Researcher: Which surface of the target does the binder cover?

Modeller: A mostly helical face of a Bacillus tetratricopeptide repeat protein, where acidic side chains border a hydrophobic patch. Every structure and effect we discuss is computed by prediction, not measured.

Researcher: The target sequence is: MRQMTKEELLDWEDNWLDRDGLDEGDERNAWLEEGINLYKQFLQLDPKEPRYAIMLADLYLQWGRDEKIRRGNYHNAYNILRKATIYSPSKPDAFYHLSFIFANEERKWEAVLFYGKEALEKGIDGS

The starting nanobody, our first template, is: EVQLVESGGGLVQPGGSLRLSCAASDYPFYRYDMGWYRQAPGKGREFVAAISVLHSTDYADSVKGRFTISRDNSKNTVYLQMNSLRAEDTAVYYCAAVDHRNPDLEYWGQGTQVTVSS

Predicted structure:
Amino acid sequence: MRQMTKEELLDWEDNWLDRDGLDEGDERNAWLEEGINLYKQFLQLDPKEPRYAIMLADLYLQWGRDEKIRRGNYHNAYNILRKATIYSPSKPDAFYHLSFIFANEERKWEAVLFYGKEALEKGIDGS
Amino acid sequence: EVQLVESGGGLVQPGGSLRLSCAASDYPFYRYDMGWYRQAPGKGREFVAAISVLHSTDYADSVKGRFTISRDNSKNTVYLQMNSLRAEDTAVYYCAAVDHRNPDLEYWGQGTQVTVSS
């Protein structure tokens, strides 16, 4: 299967955003899954770009409906955002977007920051 | 180029409510992160609320629980519902748009006055 070009992904992104998935139920879930696939492909082309990681994390957090799915999506979001802070440590954008995405779930945001800092300080994750 | 026009400001009593609107005259509106800022006389402009292209929201601590930002992409419009207004909310409120793909491109409205007084 041919990898899509950045131009093709940007056209896909425009079409996808224009169909903004505010509907409930199966249509919304399909829209979210399409977005997840889109940003996974963006990250294959540019793994260090914080915008793609932040969007993918937000999509994972919005997609889960029950506690088990939410915990899996929370874990994926944590890993993606942690990598984004590693790739862009001197840029406030990554931390600002983390704050922006998780602001209304303040306890989860504190947990993500705590575990991220703890892993880096102790070398548990990235040694 | 995005043109932003705010409306809905006015005079209101403490504890009252107002709904601000910001209509954008250009597309693609779905590609902009939208926000509200305010500036009281003699003070700097301060962040109030923001809503992303994915409808994720953020608020200044001083307005959390009282203000709600929302967007309607079909109308190219972002809203700020302001409840439980206080004298300290008195300011000119500005709508802002940032191109999600090119965040150096930011656009501002002319502002709308909100006055909270007895």
């Amino acid at each position: 299967m041919r990898q899509m070009t950045k131009e093709e992904l940007l056209d896909w992104e425009d079409n996808w955003l224009d169909r903004d998935g505010l509907d409930e139920g199966d249509e919304r879930n399909a829209w979210l899954e399409e977005g997840i696939n889109l940003y996974k492909q963006f990250l294959q082309l540019d793994p260090k770009e914080p915008r793609y990681a932040i969007m993918l994390a937000d999509l994972y957090l919005q997609w889960g409906r029950d506690e088990k799915i939410r915990r899996g999506n929370y874990h994926n979001a944590y890993n993606i955002l942690r990598k984004a802070t590693i790739y862009s440590p001197s840029k406030p954008d990554a931390f600002y977007h983390l704050s922006f995405i998780f602001a209304n779930e303040e306890r989860k945001w504190e947990a993500v920051l705590f575990y991220g800092k703890e892993a880096l300080e102790k070398g548990i994750d990235g040694s | 180029e995005v043109q932003l026009v705010e409306s809905g400001g006015g005079l209101v009593q403490p504890g009252g409510s107002l709904r601000l609107s910001c209509a954008a005259s250009d597309y693609p509106f779905y590609r902009y992160d939208m926000g509200w800022y305010r500036q009281a006389p003699g003070k700097g402009r301060e962040f109030v609320a923001a809503i992303s292209v994915l409808h994720s929201t953020d608020y200044a601590d001083s307005v959390k629980g009282r203000f709600t930002i929302s967007r309607d992409n079909s109308k190219n419009t972002v809203y700020l519902q302001m409840n439980s207004l206080r004298a300290e909310d008195t300011a000119v409120y500005y709508c802002a748009a940032v191109d999600h793909r090119n965040p150096d491109l930011e656009y501002w409205g002319q502002g709308t006055q909100v006055t909270v007084s007895s």

Numbering runs sequentially along each chain. How does a mutant with R31H in CDR1 and A50R and S52G in CDR2 change binding?

Modeller: It erodes predicted binding sharply. In the template, R31 forms a salt bridge with target D14, S52 grazes target D58, and A50 has no stable contact. Mostly neutral histidine would weaken that bridge, but the mutant has no reliable pose to confirm it.

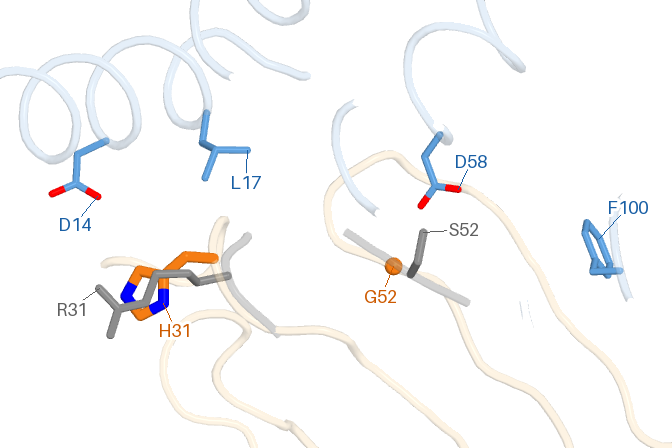
R31H and S52G near target D14 and D58, with old side chains gray, new ones orange and target residues blue. In every panel, a dashed line is a polar contact in that particular model; the text counts only contacts that most of the models share.

Researcher: Give me a call on I51H, L54Y and D58G, all in CDR2.

Modeller: Cut; predicted binding worsens, and the pose is uncertain. Binder L54 nestles among target W16, W31, M55, D58 and L59, a largely hydrophobic pocket that tyrosine may overfill. Glycine also removes the side chain that lay against target F100. Binder I51 had no lasting contact.

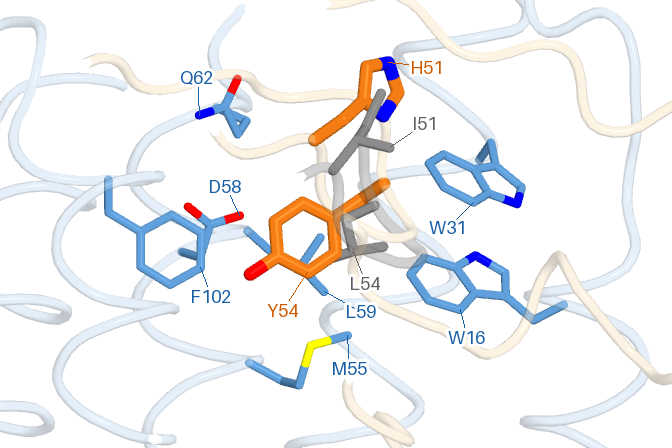
L54Y and I51H, with target W16, W31, M55 and L59.

Researcher: What would you expect from S52G with H100M and R101K in CDR3?

Modeller: Weaker binding, likely, with no dependable pose. Binder H100 rests on target R51 and M55. Binder R101 bridges target E13 and D14 and hydrogen-bonds to the target's L10 backbone. Lysine keeps the charge but may not reach all those partners as arginine's broad tip does.

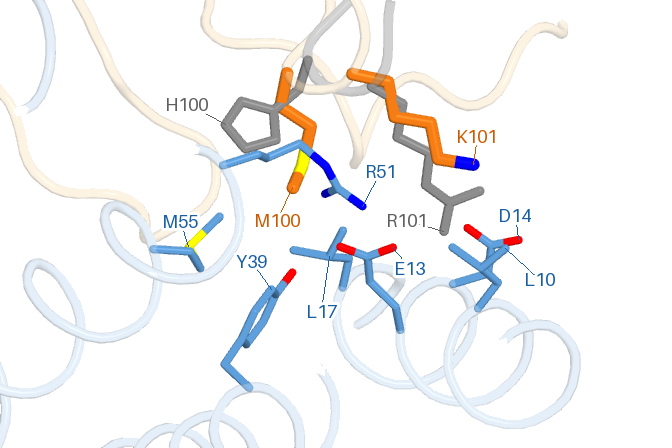
R101K and H100M, with target L10, E13, D14, R51 and M55.

Researcher: What do V53I, L54Y and R101T do?

Modeller: They cut predicted binding severely and leave the placement unclear. Binder V53 touches target L17 and M55, so enlarging both it and its neighbour could crowd the hydrophobic patch. Threonine also gives up R101's salt bridges.

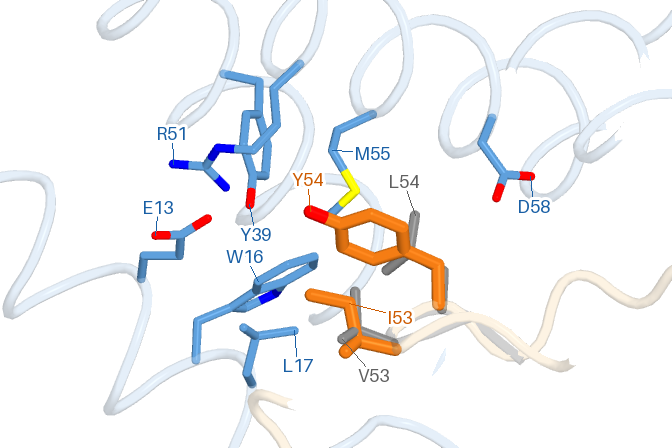
L54Y and V53I laid onto the template's pose, with target W16, L17 and M55.

Researcher: Keep or cut A50Y, S52F and L54H?

Modeller: Cut; modelled binding falls steeply, and no pose is convincing. Aromatic rings replace small CDR2 residues that had little or no contact, while polar histidine replaces the pocket leucine. Either crowding or lost hydrophobic burial could be responsible.

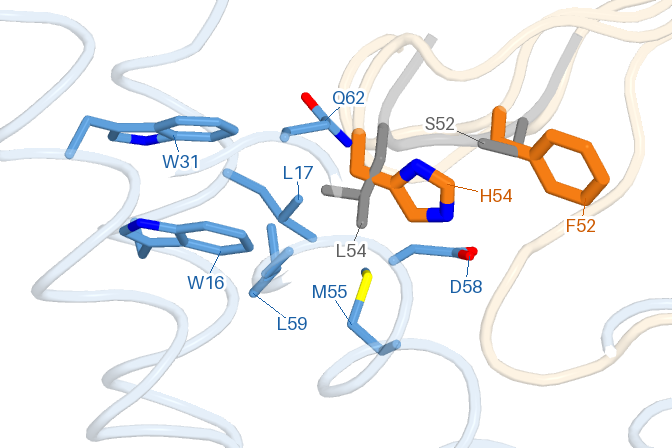
L54H and S52F, with target W16, W31, M55 and D58.

Researcher: And if Y30F, H55D and R101N are applied?

Modeller: Expect much weaker binding, without a settled pose. Binder Y30 lies against target D14, L17 and D18, and phenylalanine keeps its ring. The other swaps look harsher: aspartate could repel target D20, which H55 hydrogen-bonds to, and asparagine drops R101's charge.

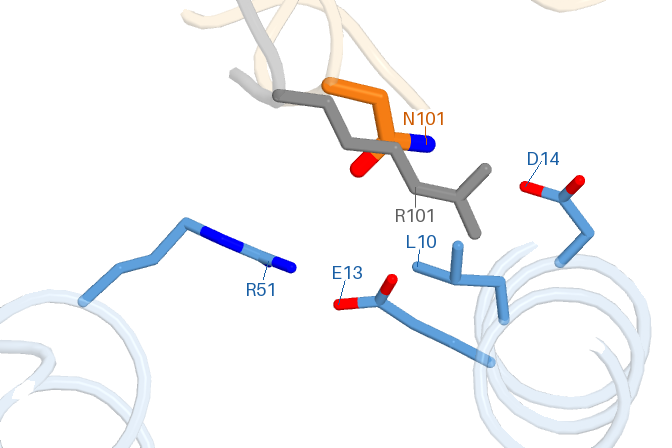
R101N laid onto the template's pose, with target L10, E13 and D14.

Researcher: How do Y30V, I51W and R101I affect binding?

Modeller: Predicted binding drops a long way, and the pose is unresolved. Isoleucine cannot pair with target E13 and D14 as R101 does, and valine offers less surface than Y30. Tryptophan's bulk at binder position 51, away from direct contact, might disturb CDR2.

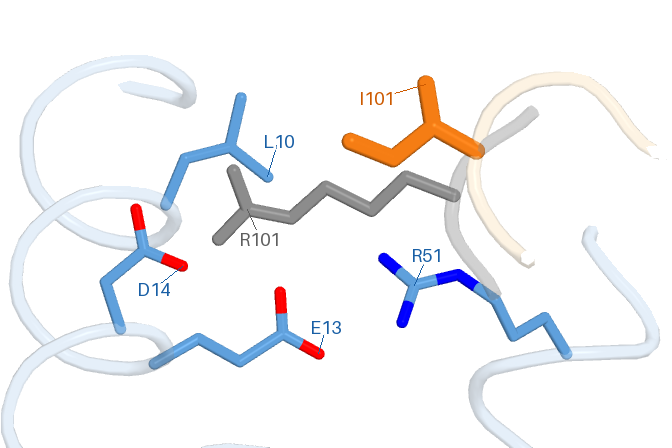
R101I laid onto the template's pose, with target L10, E13 and D14.

Researcher: Your call on Y30S, H55R and the CDR3 swap E106T?

Modeller: Indifferent; predicted binding is about flat, so the template stays. Serine trades Y30's packing for hydrogen bonds to target D18 and the L17 backbone, and binder R31 gains contacts with both. Binder R55 turns the hydrogen bond with target D20 into a salt bridge, but sits near positive target R28. Binder position 106 stays out of contact. Gains and losses may cancel.

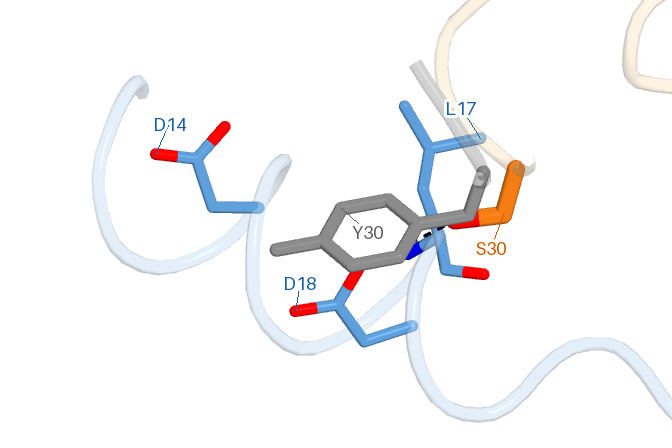
Y30S, with target D14, L17 and D18.

Researcher: What should I expect from R31H, I51N and V53R?

Modeller: Far weaker binding, probably, with no trustworthy pose. Arginine puts a long, charged side chain where V53 meets hydrophobic target L17 and M55. R31's bridge to target D14 is also at risk, and asparagine might loosen CDR2.

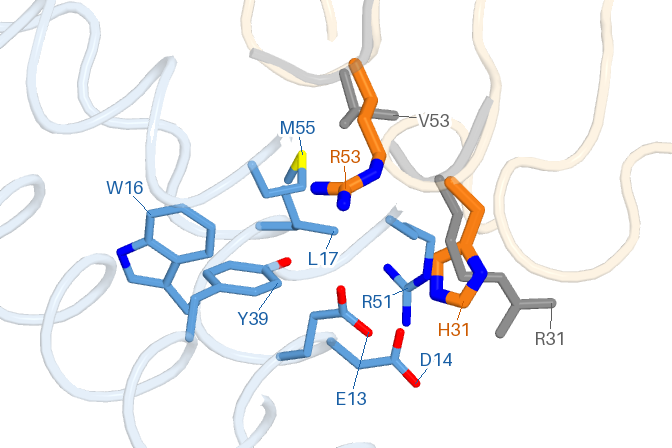
V53R and R31H laid onto the template's pose, with target D14, L17 and M55.

Researcher: Briefly, what about S52R, L54P and D58Q?

Modeller: They erode predicted binding badly and leave the pose in doubt. Proline would fill less of the pocket and constrain a backbone that hydrogen-bonds to target Q62. The other swaps lengthen side chains beside target D58 and F100, and their share is unknown.

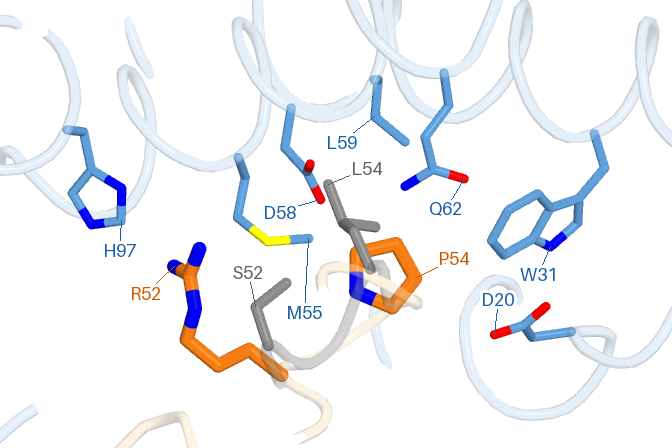
L54P and S52R, with target W31, M55, D58 and Q62.

Researcher: Keep or cut H55R, D58K and E106T?

Modeller: Keep; predicted binding improves, and this becomes the template. The pose shifts, and binder R55 forms a salt bridge with target D20 and a hydrogen bond to the target's L22 backbone, despite nearby target R28. Binder K58 loses aspartate's contact with target F100, and T106 has no steady partner. All these swaps make the binder more positive, which may suit an acidic target, but none is tested alone.

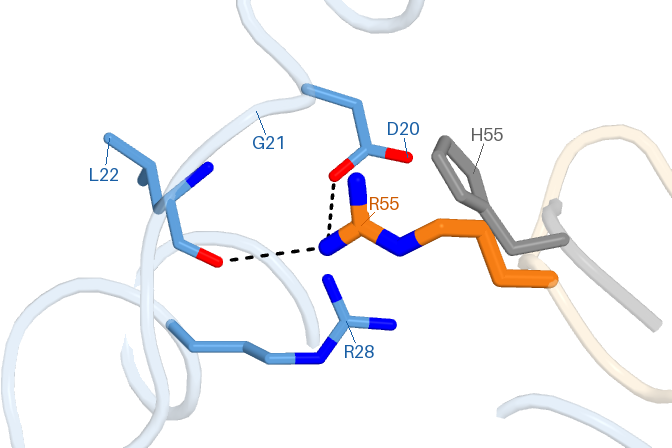
H55R, with target D20, L22 and R28.

Researcher: What would G35Y in CDR1, with H100R and L105M in CDR3, do?

Modeller: Expect weaker binding. Binder R100 keeps histidine's contact with target M55 but loses the one with target R51, perhaps because positive charges repel. Binder positions 35 and 105 have no steady contact before or after, so any effect there is unexplained.

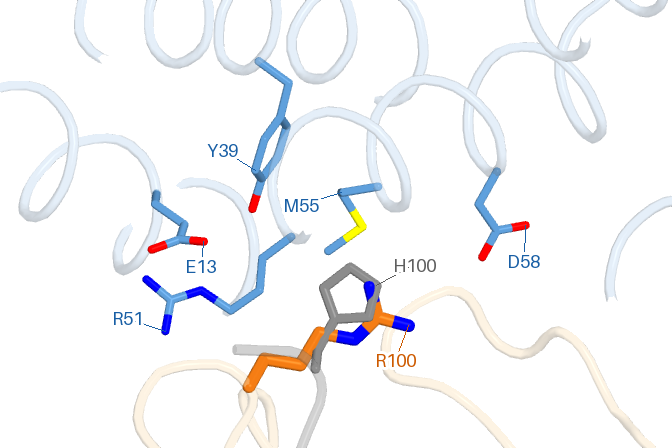
H100R, with target R51 and M55.

Researcher: How do S56K, R101L and L105F change things?

Modeller: They reduce predicted binding greatly, and no clear pose emerges. In CDR2, S56 now hydrogen-bonds to target D58 and Q62, where lysine may be too long. Leucine removes R101's salt bridges, while L105 had no contact to lose.

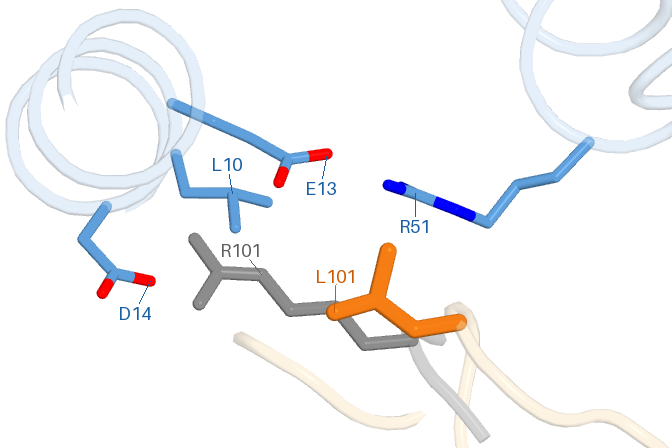
R101L laid onto the template's pose, with target L10, E13 and D14.

Researcher: Your verdict on R31S, L54Y and R101K?

Modeller: Cut; computed binding is far worse and the pose unreliable. Serine cannot replace R31's salt bridge to target D14, and lysine may serve that same acid less well than R101. Tyrosine again may be too large for the leucine's pocket.

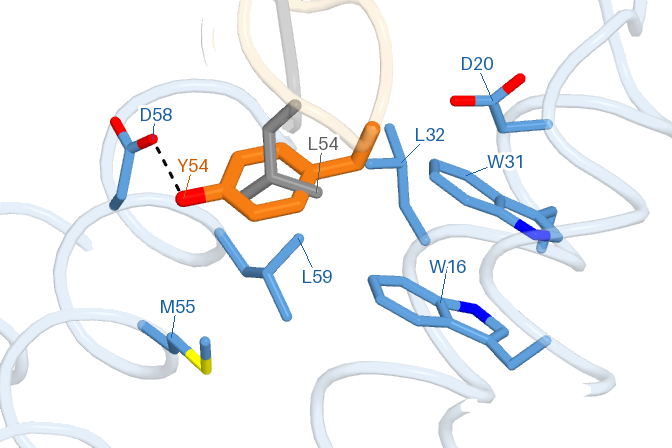
L54Y, with target W16, W31, M55 and L59.

Researcher: Suppose the swaps are R31V, L54I and R101M?

Modeller: Expect much weaker binding, with placement uncertain. Both arginines that pair with target D14 become uncharged. Isoleucine keeps L54's hydrophobicity but branches differently, and this mutant cannot show whether the pocket tolerates that.

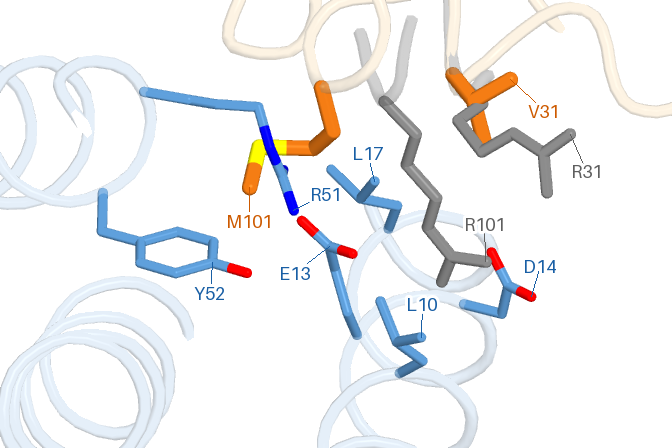
R101M and R31V laid onto the template's pose, with target E13, D14 and L17.

Researcher: What is the effect of G35R, R55Q and, in CDR3, P103L?

Modeller: They erode predicted binding. The pose moves, and binder Q55 only brushes target D20, losing arginine's salt bridge and its bond to the target's L22 backbone. Binder L103 leans on target R51, whereas proline grazed target D93, and R35 finds no partner. Binder H100 gains hydrogen bonds to target E13, Y39 and R51, apparently too little to compensate.

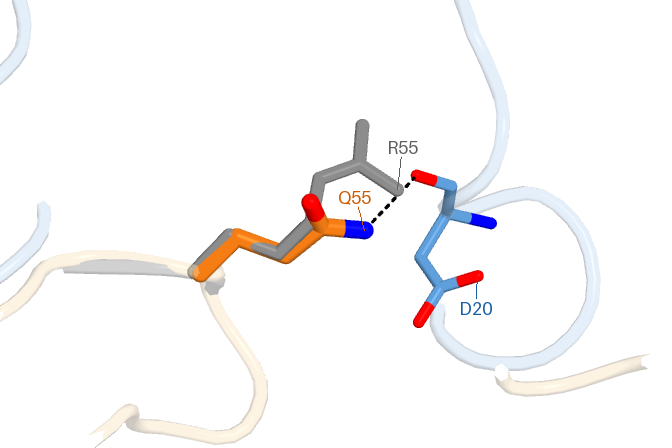
R55Q beside target D20, with the old binder laid onto the new pose.

Researcher: And your call on F29I and Y30S in CDR1, with S52N?

Modeller: Keep; modelled binding improves, giving a new template. Binder N52 hydrogen-bonds to target D58, which serine only skimmed, and packs against target F100. Binder S30 exchanges tyrosine's packing for a hydrogen bond to target D18, perhaps making room for R31, which now bridges that acid too. Binder D33 gains a hydrogen bond to target Y96, while H100 loses its packing on target R51 and M55. Binder position 29 stays out of contact. Y30S also appeared in the flat mutant, so I can't credit it alone.

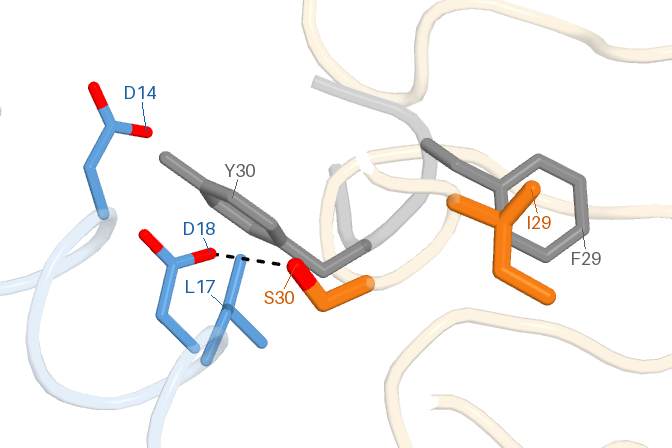
Y30S and F29I, with target D14, L17 and D18.

Researcher: What would you expect from R31P, S56G and T57S?

Modeller: Far weaker binding, likely, with no firm pose. Proline removes R31's bridges to target D14 and D18, and glycine removes S56's hydroxyl, a partner for target D58 and Q62. Serine could preserve T57's hydrogen bonds to target N104, so it looks the mildest swap.

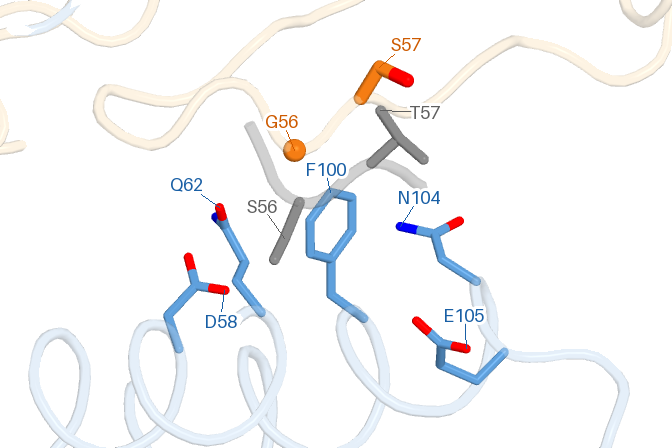
S56G and T57S, with target D58, Q62 and N104.

Researcher: Which design comes out best?

Modeller: The one carrying F29I, Y30S, S52N, H55R, D58K and E106T. It is predicted to bind far better than the start, with moderate confidence in the interface. Its sequence is: EVQLVESGGGLVQPGGSLRLSCAASDYPISRYDMGWYRQAPGKGREFVAAINVLRSTKYADSVKGRFTISRDNSKNTVYLQMNSLRAEDTAVYYCAAVDHRNPDLTYWGQGTQVTVSS

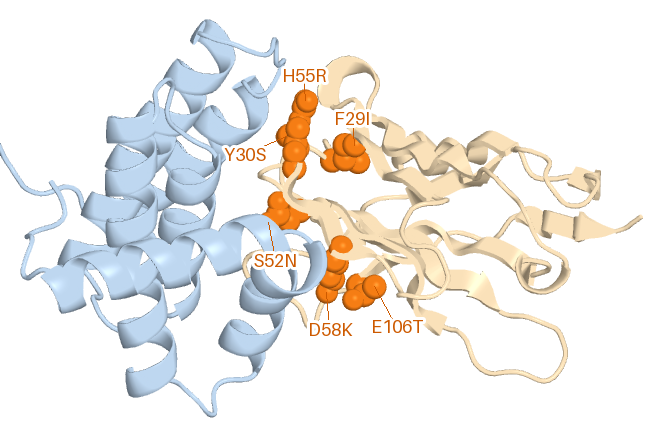
The final complex, with the target pale blue, the binder pale orange and changed side chains as orange spheres.

Researcher: So what does this target want from a binder?

Modeller: The predictions favor a hydrophobic centre ringed by positive and polar side chains. Binder V53 covers target L17 and M55, and L54 fills the pocket lined by target W16, W31, M55 and L59. Arginines meet the acids: binder R31 pairs with target D14 and D18, R55 with target D20, and R101 with target E13 and D14.

Compact polar residues supply hydrogen bonds: binder S30 to target D18, N52 and S56 to target D58, and T57 to target N104. In the final model, binder K58 also reaches target S99 and F100, and H100 hydrogen-bonds to target R51.

The predictions argue against rings at binder position 54, charge at 53, acid at 55, arginine at 100 and any of the tried replacements for R31 or R101, even lysine at 101. Since every swap came with others, these are inferences from combinations.